Side-chain changes in a minibinder against formylmethanofuran dehydrogenase subunit B

The target sequence, from the Rhodopirellula protein and possibly a single domain of it: MSEPSRVVCPLCPLHCDDVVVNADGSVQANRCEIAESAGSLVNQVARTDKATLARIAADKQPIRVITSGVDLVAARQLVQWQSDGAIEVEIESDSSLQAIGTVTRRDGIVAATLSEVVTHADLVWLIGEVDPAWPRLEEKLRLESAVSSAADGKRQVKRWERWTADFAGRMHHAIEHLEATEPGSESQTRAKHFHESAYAAIVIGPGAFDAEEAEMTAAMVARITRRRNGSARCVCVTLDLAATLRSVHAWQTNESLASMVSDSETDSTPVIRLAGIGHRMSGDRSVDLQIGGCDPGAEHAKAFMPANPWTNSMVIRGDGSVTLPLQIPTALSVNSPTAIEQLQKVLPEQGRVI

The starting binder, 94 residues long: STKTVEVELAKGNTFTLTIDDDDDDDDEDPDVTASFSNGDSVTVESSERDGDRIVIRLLANPSGHFIPLEILQLAKDLGILEELLKEFFETLAN

The two are predicted to dock like this:
Amino acid sequence: MSEPSRVVCPLCPLHCDDVVVNADGSVQANRCEIAESAGSLVNQVARTDKATLARIAADKQPIRVITSGVDLVAARQLVQWQSDGAIEVEIESDSSLQAIGTVTRRDGIVAATLSEVVTHADLVWLIGEVDPAWPRLEEKLRLESAVSSAADGKRQVKRWERWTADFAGRMHHAIEHLEATEPGSESQTRAKHFHESAYAAIVIGPGAFDAEEAEMTAAMVARITRRRNGSARCVCVTLDLAATLRSVHAWQTNESLASMVSDSETDSTPVIRLAGIGHRMSGDRSVDLQIGGCDPGAEHAKAFMPANPWTNSMVIRGDGSVTLPLQIPTALSVNSPTAIEQLQKVLPEQGRVI
Amino acid sequence: STKTVEVELAKGNTFTLTIDDDDDDDDEDPDVTASFSNGDSVTVESSERDGDRIVIRLLANPSGHFIPLEILQLAKDLGILEELLKEFFETLAN
């Protein structure tokens, strides 16, 4: 009789700490659709392609491994295998999140953890597909009931599905030149609220920007953030599912991890997607082997291996905070191979090059 | 009661976390202190009881790496906390 496992959820960058995984694979996660639907991921049937697996096992070049994120133990293993020349690891992430992350690191934008936002923000702007991507974000930020730093204060919340670069420019102009902005316009109204805030948090989700102009739009957000900090507090928050892997790679190599740039249609090197952590749907790019997540079908992955998404390992949340596991890591209620264990089975055994 | 976790790190540095948890009041938040023996900065931002666990939030700056660390620990399992902190700091140091 197996006891339920309490875990830190691996499936999105919130990494919620109140998830229960039962012995039968069912999940209790306060009605999070992503987490509660993941109970069936370990029961999927592998889809074998012997030619593909043989190519991977015989490959003399580093195999490309793409992922949206992994836990600390898996991250250390991936970085080690890359250092040994067995693999090349690439991040698969949304273009808006990639853009804002790049701009934030380059320009030194003030960031915050979600806990800091909960405590202090009297204004929260949410841009992009935040709610579908991070189902419990509203709950974790206490957006419905939050009184931030004062018992009788009110938190103002505004959502946009997208900012174009043009809209970001109009927003920046309205913030800088409020009295010159068309009275009653959306940008004037939002700029007024922004100027009235003591602590504003701008949360950037997937799909926040158009891909062709994502860096330009992100740069305008950064500019808005930086200029406000002269008078009040303003932070830019994004949740990076790859935060653990990026951090471990940076700490151990002092280099940035490569982002996936393009399809590998002309490259003969095998491509493996690790979708076991944080990937709730099949990728939109074709790979040779997918490990974990939902089987995307033969047109998107020539082979598929199911993997247990549930680990009892340290993670770095998408906001950069480090979260330790809740339980002694002796046994999980679901006893199936993890994505990193499945990957180890398919990689070439020889690591030496003469 | 007072419990201390000590983690020996590279280059003679030691991380020390002290948790002073009042045994006769399950609703009281613990008193927590933290330090590095080499003088690296660490600040305890909050410490609170949440059911059967203690949530400790630190801002740690070992070797110039500014890290917000959230520790979610069952009050009885300090041995596992020691092991996890060692694994984390060793990963950071490499």
């Amino acid at each position: 009789m197996s006891e339920p496992s309490r875990v830190v959820c691996p499936l999105c960058p919130l990494h919620c700490d109140d998830v229960v995984v039962n012995a039968d694979g069912s999940v209790q996660a306060n009605r999070c659709e992503i987490a509660e639907s993941a109970g069936s991921l370990v029961n999927q049937v592998a889809r074998t392609d012997k030619a593909t697996l043989a190519r991977i096992a015989a490959d003399k070049q580093p195999i490309r491994v793409i992922t949206s994120g992994v836990d600390l133990v898996a991250a250390r293993q991936l970085v080690q295998w890359q250092s040994d020349g067995a693999i090349e690891v690439e991040i698969e992430s949304d273009s808006s999140l990639q853009a804002i992350g790049t701009v934030t690191r380059r320009d030194g934008i003030v960031a915050a953890t979600l806990s800091e936002v909960v405590t202090h923000a009297d204004l929260v702007w949410l841009i992009g597909e935040v709610d579908p991507a991070w189902p419990r974000l509203e709950e974790k930020l206490r957006l419905e009931s939050a009184v931030s730093s004062a018992a009788d204060g009110k938190r103002q919340v505004k959502r946009w599905e997208r900012w174009t670069a043009d809209f970001a420019g109009r927003m920046h102009h309205a913030i800088e030149h409020l009295e010159a902005t068309e009275p009653g316009s959306e940008s004037q109204t939002r700029a007024k609220h922004f100027h009235e805030s003591a602590y504003a948090a701008i949360v950037i989700g997937p799909g926040a920007f158009d891909a062709e102009e994502a860096e330009m739009t992100a740069a305008m957000v950064a500019r808005i953030t930086r200029r406000r900090n002269g008078s009040a507090r303003c932070v830019c928050v994004t949740l990076d599912l790859a935060a653990t892997l990026r951090s471990v790679h940076a700490w151990q190599t002092n280099e940035s991890l490569a982002s996936m740039v393009s399809d590998s249609e002309t490259d003969s090197t095998p491509v493996i997607r690790l979708a076991g952590i944080g990937h709730r749907m099949s990728g939109d790019r074709s790979v040779d082997l997918q490990i974990g997540g939902c089987d995307p079908g033969a047109e998107h992955a020539k082979a598929f291996m199911p993997a247990n998404p549930w680990t009892n390992s340290m993670v770095i949340r998408g906001d950069g905070s480090v979260t330790l596991p809740l339980q002694i890591p002796t046994a999980l209620s679901v006893n199936s191979p993890t994505a990193i264990e499945q990957l180890q089975k398919v990689l070439p055994e020889q690591g030496r090059v003469i | 009661s007072t419990k201390t976790v000590e983690v020996e790190l590279a280059k003679g540095n030691t991380f020390t976390l002290t948790i002073d948890d009042d045994d006769d009041d399950d609703d009281e938040d613990p008193d927590v202190t933290a330090s590095f023996s080499n003088g690296d900065s660490v600040t305890v931002e909050s410490s609170e009881r949440d059911g059967d666990r203690i949530v400790i939030r630190l801002l740690a700056n070992p070797s110039g790496h500014f890290i917000p660390l959230e520790i979610l620990q069952l009050a009885k399992d300090l041995g596992i906390l020691e092991e996890l902190l060692k694994e984390f700091f060793e990963t950071l140091a490499n």

The site centred on a target strand, G320 to L324. Around it lay the charged residues R6, D17 and R317, loop residues including M314 and L326, and helices bearing R76 and W251. The binder's sixth strand paired with the target strand, its fifth strand approached R6 and D17, and its helix extended toward R76 and W251.

All structures and binding effects described here were computed, not measured. Each variant was made from the incumbent, the best design up to that point, and compared with it.

Variant 1. With E to P at position 70, L to Y at 74 and L to E at 81, the interface was predicted to bind far worse. No reliable pose emerged. Binder E70, in the pairing strand, had formed backbone hydrogen bonds with target V322 and L324 and a salt bridge with target R317. Proline has neither an amide hydrogen nor a charge, making it the likeliest cause. The two leucines had only grazed target L326 and L324, respectively. The starting design remained the incumbent.

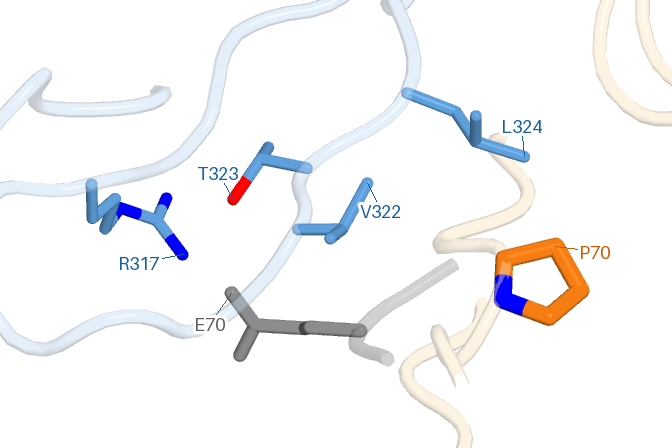
E to P at position 70, overlaid on the earlier pose near target R317 and V322 to L324, with the old side chain gray, the new one orange and the target blue. Each close-up shows one of several predicted models, with close polar atoms joined by dashes; the discussion ignores those that don't recur across predictions.

Variant 2. The next variant combined D to N at position 52, R to G at 57 and D to E at 77, and was expected to bind much more weakly. It could not be placed with confidence. Asparagine removed the charge with which binder D52, in a loop, had paired with target R6. Binder R57 had only brushed target S115, but glycine there may have loosened the fifth strand. Binder D77 had no lasting contact. None of the mutations was kept.

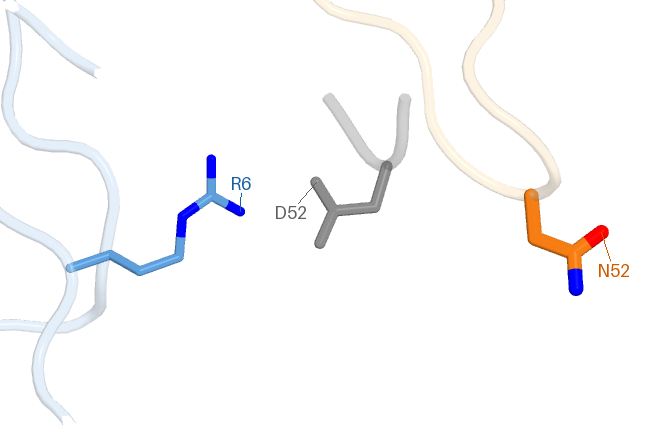
D to N at position 52, overlaid on the earlier pose beside target R6.

Variant 3. With E to I at position 70, L to I at 72 and L to N at 92, the modelled binder held the target far less firmly. Its pose was uncertain. Isoleucine suits a strand, but could not replace the salt bridge from binder E70 to target R317. Binder L72 had rested against target D17 and T323, and binder L92, just beyond the helix, against target W251, where polar asparagine was probably a poor substitute. The incumbent stood.

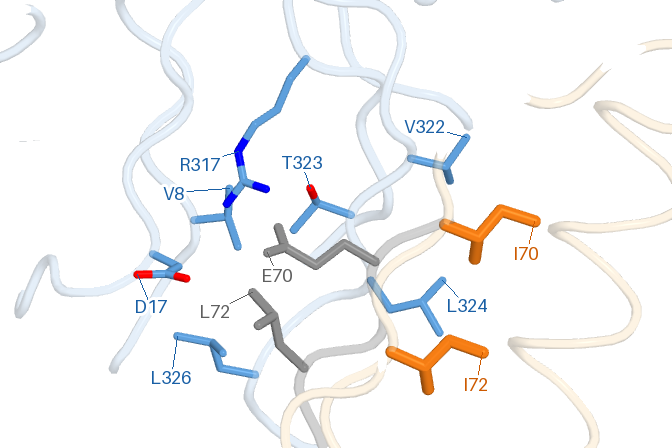
L to I at position 72 and E to I at 70, overlaid on the earlier pose near target D17, R317 and T323.

Variant 4. With R to T at position 57 and L to K at 92, the binder appeared in the prediction to bind much less tightly. No dependable pose was found. Since binder R57 had been marginal to the interface, suspicion fell on the lysine, which put a charge where leucine had covered part of target W251. The two effects were not separated, and both mutations were dropped.

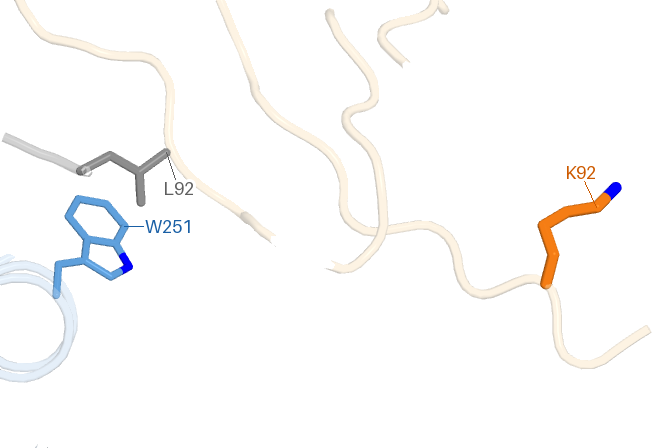
L to K at position 92, overlaid on the earlier pose beside target W251.

Variant 5. When L to I at position 72 and F to Y at 88 were introduced, predicted binding weakened greatly. These conservative changes left no trustworthy pose. Binder F88 had projected from the helix toward target W251, M314 and V322, nonpolar surroundings in which a hydroxyl might find no partner. Isoleucine at binder position 72 branches nearer the backbone than leucine and may have fitted less well against target D17 and T323. Neither was retained.

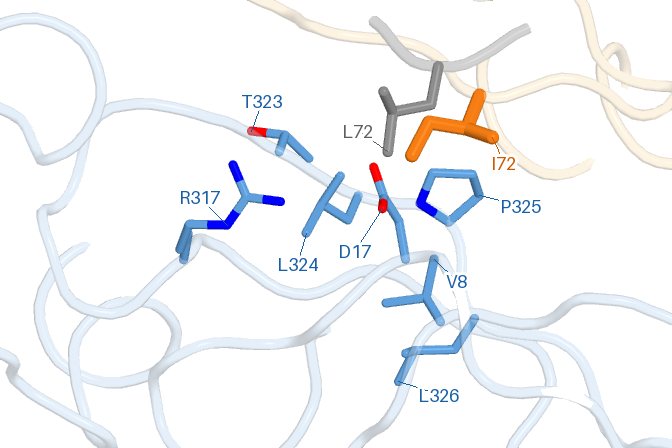
L to I at position 72, with target V8, D17, T323 and L326 among its neighbours.

Variant 6. For L to Y at position 72, E to L at 87 and F to L at 88, computed affinity was far below the incumbent's. The placement was again unreliable. Binder E87 had formed a salt bridge with target R76 and touched target L72, and leucine could preserve only the nonpolar part of that role. Binder position 72 also gained a hydroxyl and position 88 lost its ring, so no single cause could be assigned. The variant was discarded.

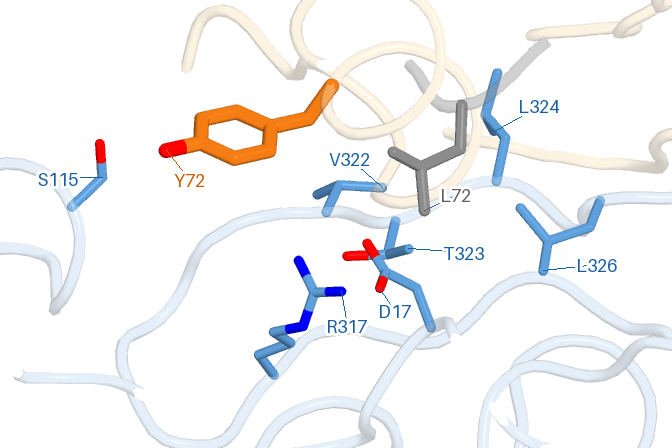
L to Y at position 72, overlaid on the earlier pose near target D17, T323 and L326.

Variant 7. With R to Y at position 53 and L to H at 72, the interface was predicted to bind worse. Binder R53 had held target D17 through a salt bridge and a hydrogen bond to its backbone, whereas tyrosine only skimmed target R6. Binder H72 made slight contact with target D17 and L324. The binder shifted, and its D52 and E70 lost their salt bridges to target R6 and R317, suggesting that one or both original residues had helped to position it. The incumbent was unchanged.

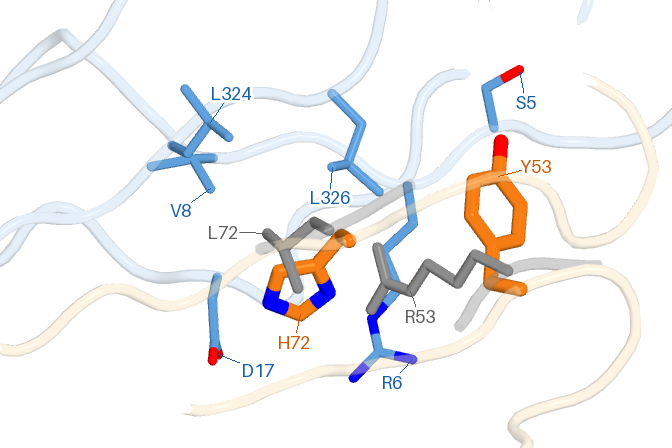
L to H at position 72 and R to Y at 53 near target R6, D17 and L324, with the old binder overlaid on the new pose.

Variant 8. A variant carrying R to G at position 53, L to M at 72 and E to D at 87 was expected to bind much more poorly. It had no convincing pose. Glycine removed the binder side chain that had engaged target D17, while aspartate shortened the one that had reached target R76. Flexible methionine may also have sat less securely against target T323. All three were set aside.

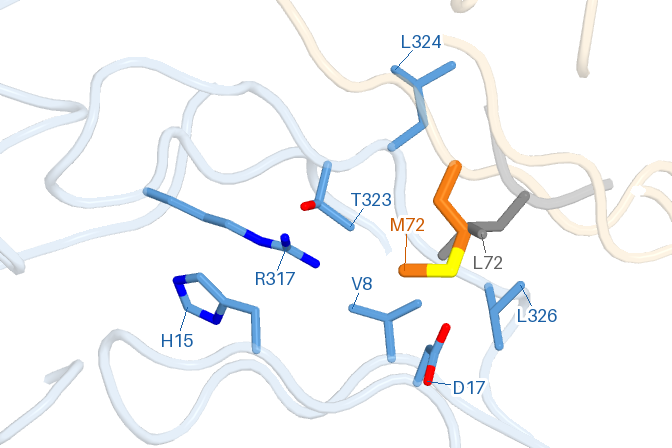
L to M at position 72, near target V8, D17, T323 and L326.

Variant 9. With R to L at position 57, L to I at 81 and E to D at 87, the modelled binder held the target far less firmly. Its position could not be established. Binder R57 and L81 had been peripheral, which pointed toward position 87: aspartate, one methylene shorter than glutamate, may have struggled to reach target R76. Effects on the binder's own fold remained possible. The starting design stayed in place.

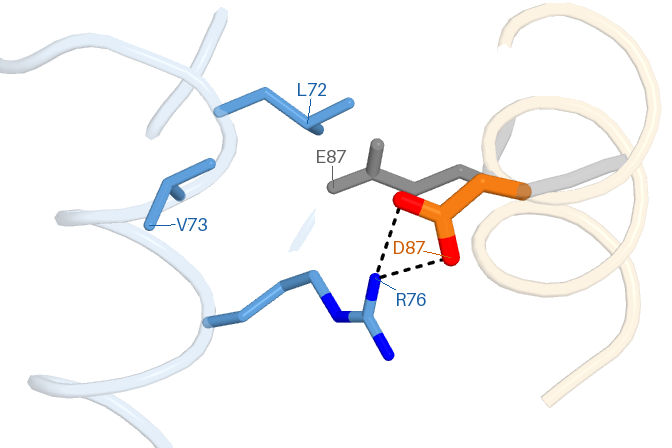
E to D at position 87, facing target L72, V73 and R76.

Variant 10. With L to F at position 72, F to L at 88 and L to I at 92, the binder appeared in the prediction to bind more tightly. Binder F72 kept the contacts with target D17 and T323 and added L326, plausibly because a broad nonpolar ring covered more of that surface. Binder L88 retained target W251 and M314 but lost V322, and I92 stayed against W251. Binder H65 and I67 now met W251, with I67 also reaching V322. Leucine at 88 had been present in variant 6 too, so it did not ensure improvement. The three mutations were carried forward together in a new incumbent.

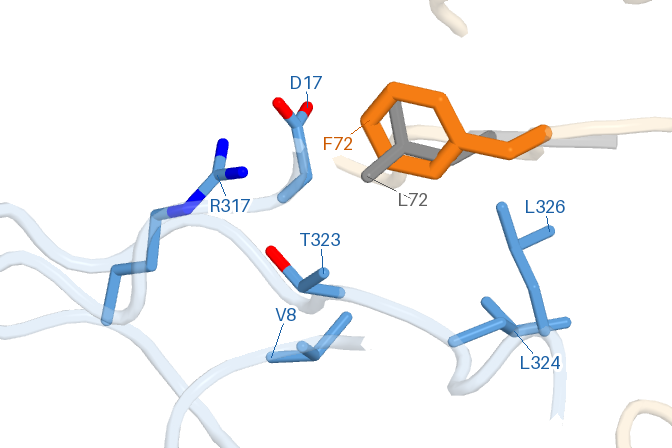
L to F at position 72, near target V8, D17, T323 and L326.

Variant 11. When K to E at position 3, L to M at 17 and I to L at 92 were introduced, predicted binding weakened. Binder positions 3 and 17, in the first two strands, had no steady contact with the target before or after, and leucine at 92 met target W251 as isoleucine had. Binder I67 lost touch with target V322, but the contacts did not reveal why. Variant 10 remained the incumbent.

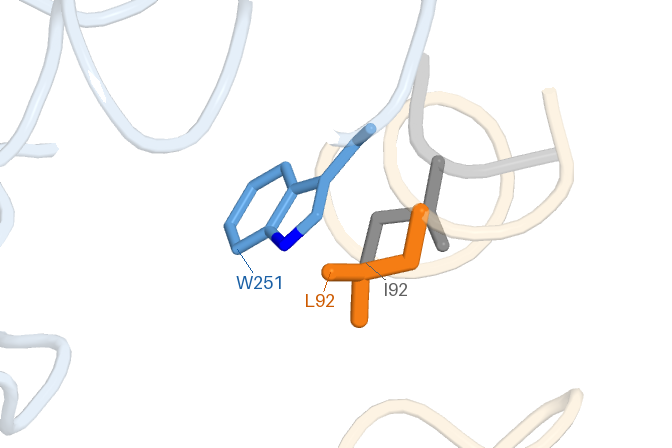
I to L at position 92, beside target W251.

Variant 12. For L to E at position 69, E to K at 70 and E to D at 87, computed affinity was much lower. No pose was well supported. Binder L69 had lain against target V322 and L324, an unpromising setting for a carboxylate. Lysine at 70 offered a positive charge to target R317 in place of a salt-bridge partner, although it might have suited nearby target D17. The acid facing target R76 was also shortened again. Nothing was carried forward.

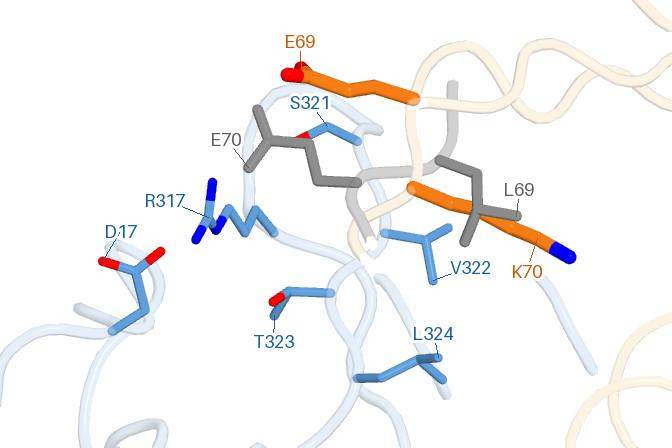
E to K at position 70 and L to E at 69, near target D17, R317, V322 and L324.

Variant 13. With I to F at position 67, L to Q at 69 and E to W at 87, the interface was predicted to bind far worse. The complex could not be modelled reliably. Phenylalanine may have crowded the space binder I67 had occupied by target W251 and V322, and glutamine brought a polar group toward target V322 and L324. Tryptophan at 87 gave up the salt bridge to target R76. The incumbent was retained.

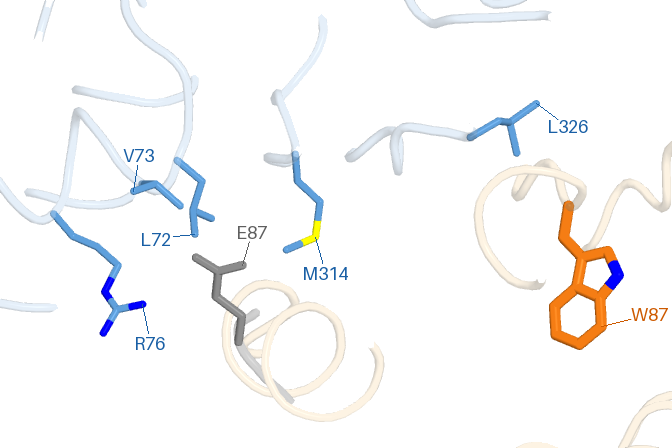
E to W at position 87, overlaid on the earlier pose near target L72, R76 and M314.

Variant 14. The pairing of D to Q at position 50 with R to E at 53 was expected to bind more weakly. Binder R53 had sat near the like-charged target R6, and glutamate turned that encounter into a salt bridge. However, both bonds to target D17 disappeared, and binder D52 lost its own bridge to R6. Position 50 made no persistent contact in either design. The D17 interactions therefore seemed to be worth the nearby repulsion, and both mutations were dropped.

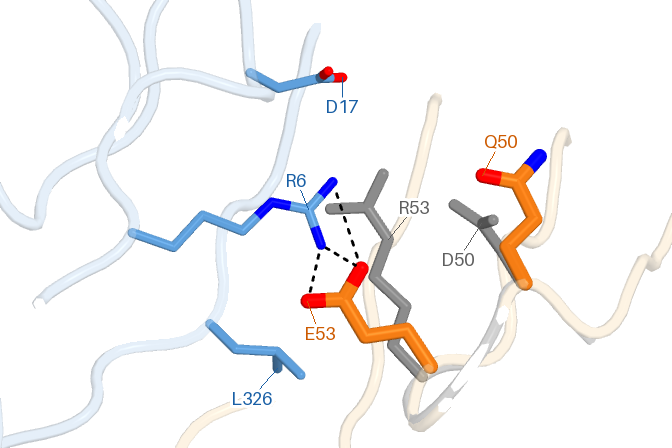
R to E at position 53 and D to Q at 50, near target R6, D17 and L326.

Variant 15. With K to D at position 76, I to L at 92 and A to P at 93, the modelled binder held the target more firmly. Binder P93 lay against target W251, which alanine had not steadily reached, and proline rings often sit well on aromatic faces. Binder L92 also met W251, though H65 and L88 no longer did. Binder position 76, in a loop, stayed clear of the target. Elsewhere, binder F72 reached target V8, I80 reached target I328, and E87 gained a backbone hydrogen bond with target R76 while E70 drew away from target D17. Since leucine at 92 had also appeared in variant 11, proline was the more plausible contributor, though it was not tested alone. All three mutations entered the new incumbent.

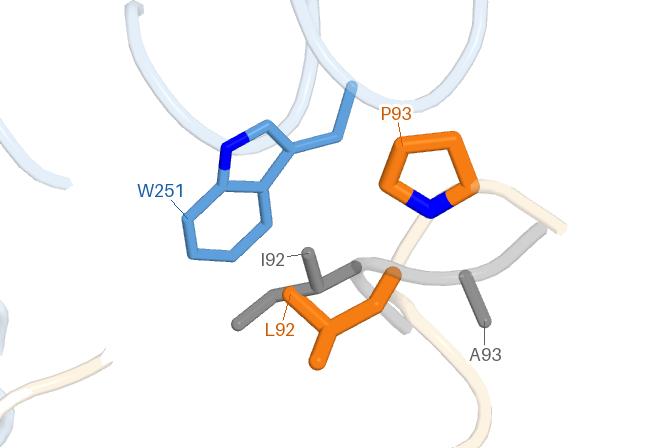
I to L at position 92 and A to P at 93, beside target W251.

Variant 16. With K to R at position 11 and L to E at 74, the binder appeared in the prediction to bind more tightly. Neither new side chain steadily touched the target, and binder position 74, in the sixth strand, gave up a contact with target Q327. Binder D50 gained a backbone hydrogen bond with target R6, and R53 settled against that same residue. Binder I80 exchanged target I328 for N312, and F72 lost target L326. The interface had evidently adjusted, but the contacts offered no direct explanation for the gain. Both mutations were kept.

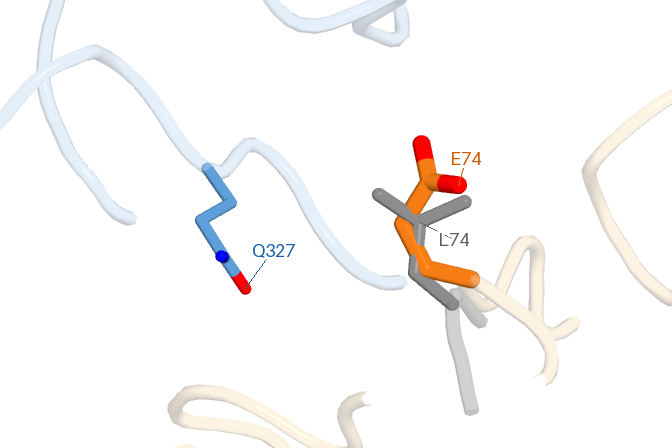
L to E at position 74, near target Q327.

Variant 16 was the best design overall, predicted to bind far better than the start and with a confidently modelled interface. It differed from the start by R11, F72, E74, D76, L88 and P93.

The final sequence: STKTVEVELARGNTFTLTIDDDDDDDDEDPDVTASFSNGDSVTVESSERDGDRIVIRLLANPSGHFIPLEIFQEADDLGILEELLKELFETLPN

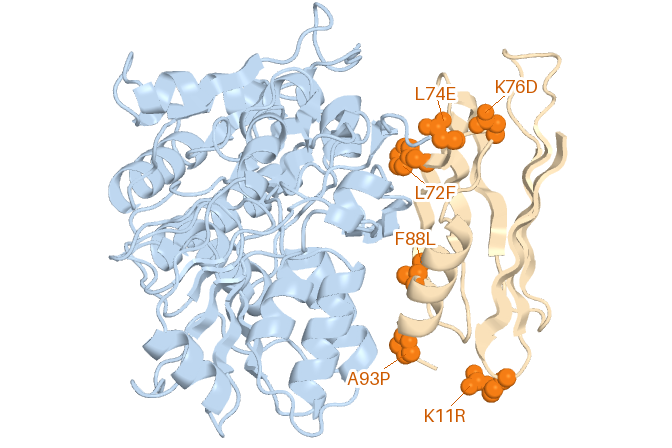
The final complex, with the target pale blue, the binder pale orange and the side chains that differ from the start as orange spheres.

The predictions favored a binder that paired its backbone with target V322 and L324 through positions 68, 70 and 72. Along that strand they favored aliphatic side chains at 67, 69 and 71, and phenylalanine at 72 against target V8, D17 and T323. In the helix, binder L84, L85 and L88 covered the nonpolar surface around target M314, V322 and L324, while T91, L92 and P93 gathered at target W251. Three charged binder residues flanked these contacts: R53 for target D17, E70 for target R317 and E87 for target R76.

The predictions disfavored variants that removed, reversed or shortened those charged side chains, put proline at 70, or placed polar residues at 69 or 92. Variants with isoleucine, methionine, histidine or tyrosine at 72 also fared worse. Because every variant carried more than one mutation, these preferences were inferred from combinations and were not established for any single residue.